The target is a bacterial ABC transporter ATP-binding protein for spermidine/putrescine transport.

Target sequence: MNPYIVPGVMIEDFKVEFAGKIFECVDQGMKPNEKIDIVIRPEDLEMTTIDKGKLVVKVDTQLFRGVHYELSTYDKDGNEWLVHSLKKAEVGTEIGLDFDPESIHVMRLNETEEEFDKRLESYGDDEDAN

Starting binder sequence: SLELIEDPEEGFRVYLEKLFEAEDLSTISLYAKGIDYYIDRYAEKNSVEEAKKLLAEGSDNSVVKIELRIFLKKLVRAKKRLKR

All structures and effects described here come from computational prediction, not from measurement.

## Trial 1: K73R+K74M

K73R+K74M, in the binder's fourth helix, leaves predicted binding unchanged. Arg73 keeps the lysine's salt bridge to target Asp27 and hydrogen bond to His105, and adds a bond to the Ile104 backbone. Met74 removes a positive charge near target Arg41 but hardly reaches that residue. Both changes look helpful, yet the pair brings no gain.

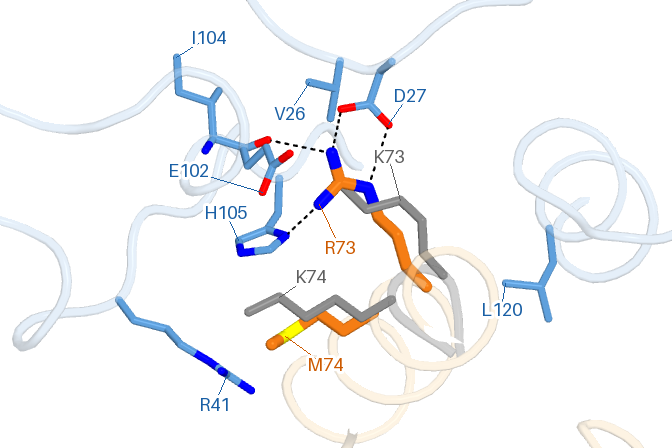
K73R+K74M near target Asp27, Arg41, Ile104 and His105, with old side chains in gray, new ones in orange and target residues in blue. Here and below, any dashes link polar atoms that lie close in one sampled model; the text counts only contacts that most of the models share.

## Trial 2: A32S+E67K

The calculation is indifferent to A32S+E67K. On helix 4, Glu67 forms a salt bridge with target Arg41 and a hydrogen bond with Tyr4. Lys67 lies against both and pairs with target Glu43 instead, which may be offset by its like charge beside Arg41. On helix 2, Ser32 only grazes the target, as alanine does.

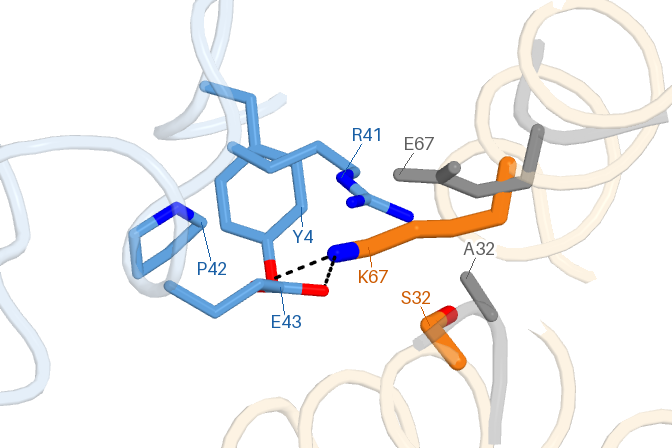
A32S+E67K with target Tyr4, Arg41 and Glu43.

## Trial 3: L25K+S26G

With L25K+S26G, predicted binding stays about the same. Lys25 preserves the leucine's packing against target Pro3, Tyr4 and Leu82 and adds a salt bridge to Glu80, while Gly26 gives up the serine's hydrogen bond to target Glu70. The gain and loss on helix 2 may cancel.

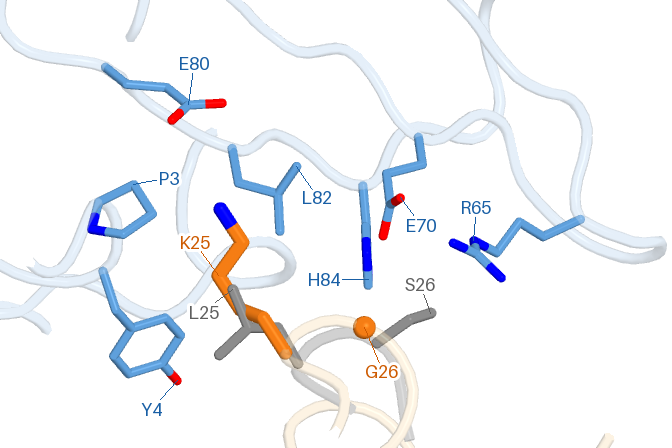
L25K+S26G with target Pro3, Tyr4, Glu70, Glu80 and Leu82.

## Trial 4: K80R

K80R is predicted to bind about as well as the parent sequence. Near the end of helix 4, Lys80 bonds to the backbone of target Asp126 and touches Glu127. Arginine bonds to the Tyr123 backbone instead, apparently an even exchange.

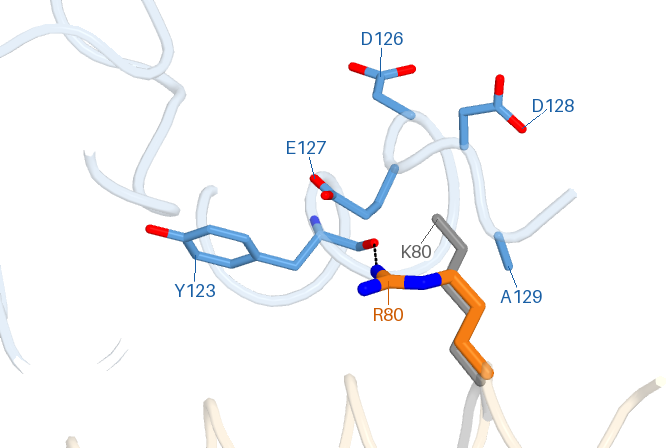
K80R beside target Tyr123, Asp126 and Glu127.

## Trial 5: L25V+V63Q

L25V+V63Q makes no appreciable difference to predicted binding. The shorter Val25 still meets target Tyr4 and Leu82 but loses Pro3. On helix 4, Gln63 trades the valine's packing on target Tyr4 for a hydrogen bond to Asn2, suggesting some latitude around the target's N-terminus.

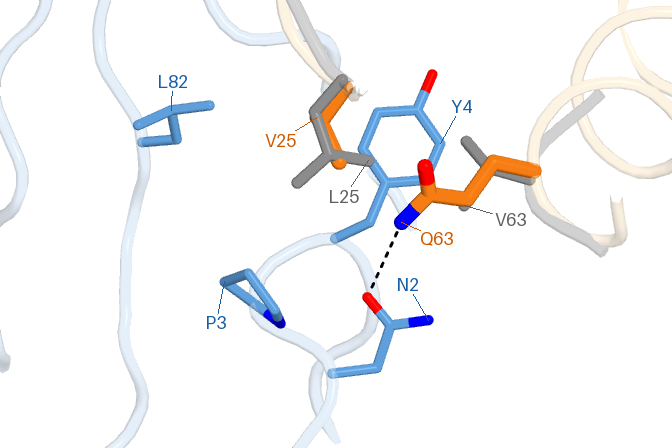
L25V+V63Q with target Asn2, Pro3, Tyr4 and Leu82.

## Trial 6: R69F+L72F

R69F+L72F is neither favored nor disfavored by the calculation. Arg69 forms salt bridges with target Glu111 and Glu113 and rests on Phe116. Phe69 sacrifices those charge pairs but packs against Met107, Phe116, Arg119 and Tyr123, which may compensate. One turn along helix 4, Phe72 keeps the leucine's contact with target Leu120 but loses Phe116.

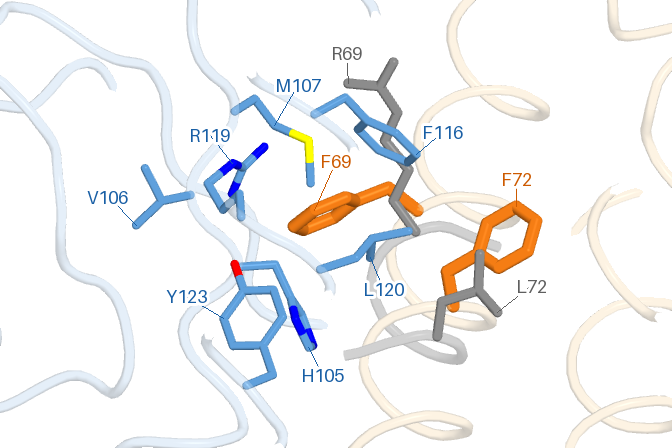
R69F+L72F among target Met107, Phe116, Arg119, Leu120 and Tyr123.

## Trial 7: K83Y

Predicted binding is unchanged by K83Y. This position lies at the binder's C-terminal tip, where neither lysine nor tyrosine makes a lasting contact with the target.

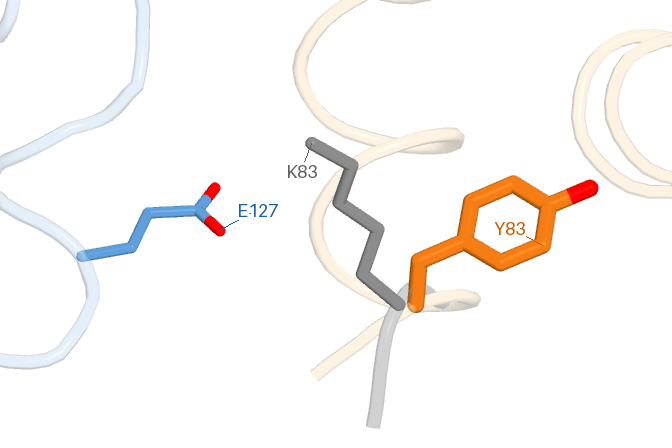
K83Y with target Glu127.

## Trial 8: S26N+A32P

The S26N+A32P variant is expected to be a weaker binder. Asn26 retains the serine's hydrogen bond to target Glu70 and adds bonds to His84 and Tyr4, while Pro32 barely reaches the target. Elsewhere, binder Val63 and Glu67 lose their contacts with target Tyr4. Proline cannot donate a backbone hydrogen bond and may distort helix 2, though neither mutation is tested alone.

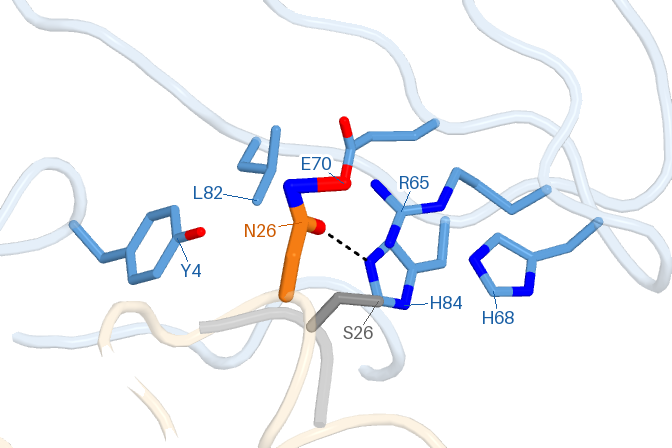
S26N with target Tyr4, Glu70, Leu82 and His84.

## Trial 9: V76I

V76I leaves the binding prediction where it is. Val76, on helix 4, packs against target Leu120 and Tyr123, whereas isoleucine keeps only Leu120. The extra carbon finds no new partner on this hydrophobic surface.

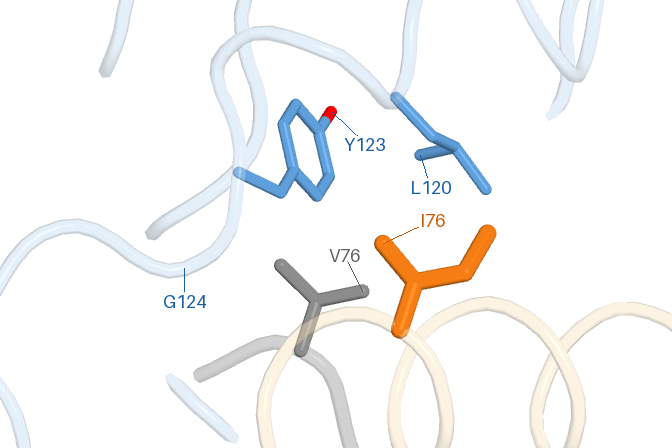
V76I against target Leu120 and Tyr123.

## Trial 10: S26Q+K73T

For S26Q+K73T, predicted binding holds steady. Gln26 leaves target Glu70 for Arg65 and His68. Thr73 still touches target Tyr123 but loses the lysine's links to Asp27 and His105. Binder Arg77 takes over the salt bridge to Asp27, which may explain why the shorter side chain is tolerated.

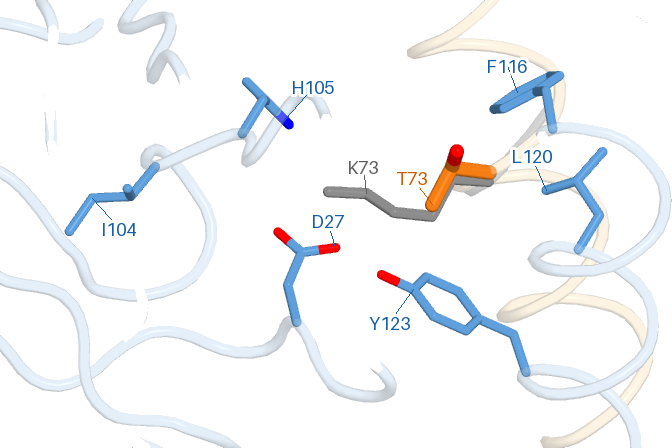
K73T with target Asp27, His105 and Tyr123.

## Trial 11: K80N

K80N is expected to bind much like the parent sequence. Asparagine, like arginine earlier, swaps the lysine's contacts for a hydrogen bond to the target's Tyr123 backbone. A positive charge seems dispensable here, despite the acidic target residues nearby.

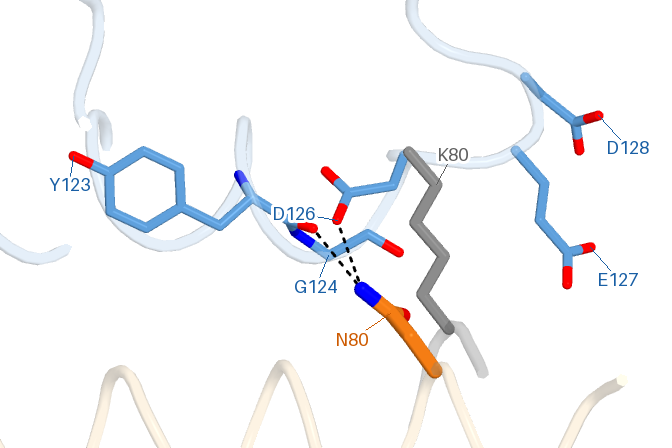
K80N beside target Tyr123, Asp126 and Glu127.

## Trial 12: L25I+A32G

L25I+A32G improves predicted binding and becomes the parent sequence. Ile25 keeps target Pro3 and Tyr4 but loses Leu82. Where Ala32 only brushes target Arg41, Gly32 forms a backbone hydrogen bond to it, and neighboring binder Lys33 gains a salt bridge to target Asp44, though it also nears the positive Arg41. Removing the methyl group may let helix 2 sit closer, but the two mutations' contributions cannot be separated.

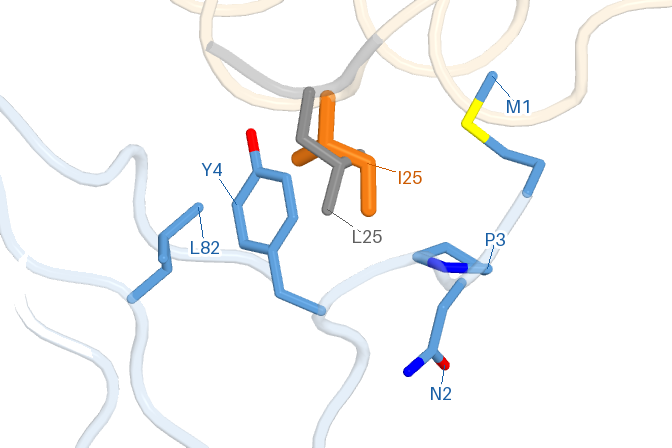
L25I with target Pro3, Tyr4 and Leu82.

## Trial 13: R77K

R77K has no notable effect on predicted binding. In the new parent sequence, Arg77 on helix 4 bonds to the backbone of target Val26 and packs against Val26 and Tyr123. Lysine retains only Tyr123, so the Val26 contacts appear to matter little.

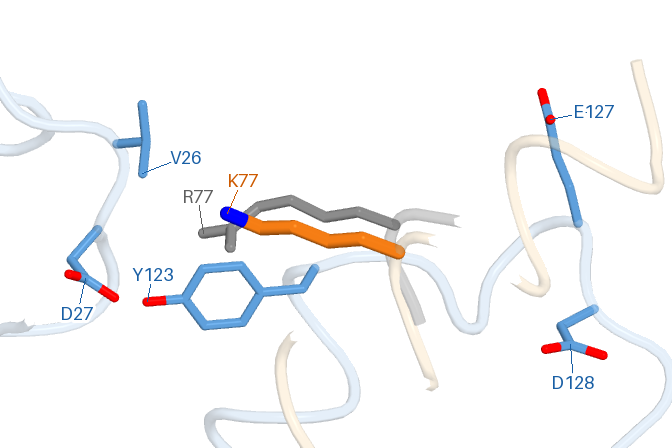
R77K with target Val26 and Tyr123.

## Trial 14: I25L+E67R

I25L+E67R is favored by the calculation, and both mutations are carried forward. Restoring Leu25 recovers the contact with target Leu82. Glu67's salt bridge to target Arg41 gives way to an arginine that pairs with Glu43, hydrogen-bonds to Tyr4 and packs against Tyr4 and Arg41, despite the like charge. The binder shifts, bringing its Ser26 to target Arg65 and His68 and breaking the bond between Gly32 and target Arg41.

Lys67 also reaches Glu43 in trial 2, without benefit, so that salt bridge alone is an unlikely explanation. Arginine's flat, hydrogen-bonding head may suit the site better, or the gain may depend on Gly32 or the returning leucine.

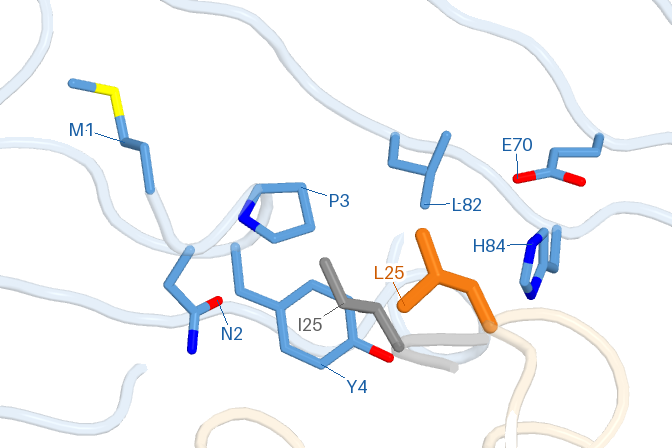
I25L with target Pro3, Tyr4 and Leu82.

## Trial 15: R69K+I70N

R69K+I70N reduces predicted binding. Lys69 stays on target Phe116 but loses the arginine's salt bridges to Glu111 and Glu113. The polar Asn70 keeps the isoleucine's contact with target His105 but not with Arg41. Phe69 loses the same salt bridges in trial 6 without penalty, so the cause may be losing them with no extra packing in return, giving up a hydrophobic residue at position 70, or both.

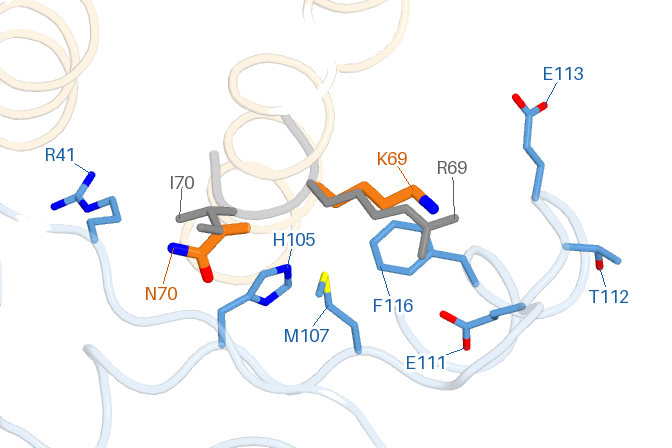
R69K+I70N with target Arg41, His105, Glu111, Glu113 and Phe116.

## Trial 16: F20M

The F20M variant is predicted to bind better, and the mutation is kept. Neither residue at this helix 1 position makes a lasting target contact. Far away, binder Arg77 gains a salt bridge to target Asp128 and a bond to the Tyr123 backbone, while binder Asp24 and Leu25 lose contacts with target Arg65 and Leu82, respectively. The effect is presumably indirect, and the contacts do not clearly explain it.

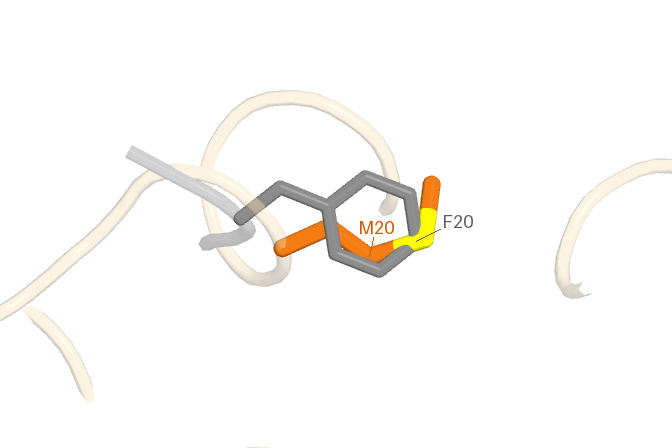
F20M, with no target residue close enough to be drawn.

## What this target wants

The best design differs from the start by F20M+A32G+E67R. It is predicted to bind far better, with a confidently modelled interface.

Final binder sequence: SLELIEDPEEGFRVYLEKLMEAEDLSTISLYGKGIDYYIDRYAEKNSVEEAKKLLAEGSDNSVVKIRLRIFLKKLVRAKKRLKR

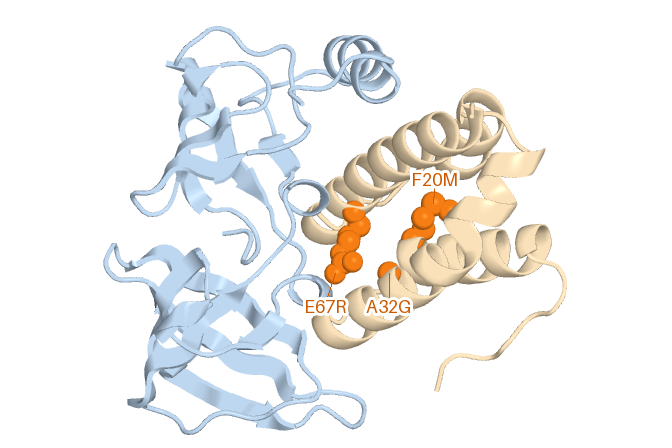
The final complex, with the target in pale blue, the binder in pale orange and side chains that differ from the start as orange spheres.

The predictions favor a binder whose fourth helix carries most of the interface, mixing hydrophobic and long, positive side chains. Ile66 packs against target Ile5 and Val39, Ile70 against His105 and Met107, and Leu72 and Val76 against the surface around Leu120. Arg67 spans target Tyr4, Arg41 and Glu43, Arg69 pairs with Glu111 and Glu113, and Lys73 with Asp27. Binder positions 73, 77 and 80 tolerate substitutions, but none of those tried brings a predicted gain.

On helix 2, the favored design has small polar residues, Ser26 and Ser29, bonding to target His68, Glu70, His84 and Glu43, with leucine at position 25 and glycine at 32. Away from the interface, methionine is preferred to phenylalanine at position 20, the only improvement traced to a single mutation.

The calculations argue against Pro32 combined with Asn26, and against Lys69 combined with a polar Asn70. They also caution against judging by added contacts alone, since several new hydrogen bonds and salt bridges leave predicted binding unchanged.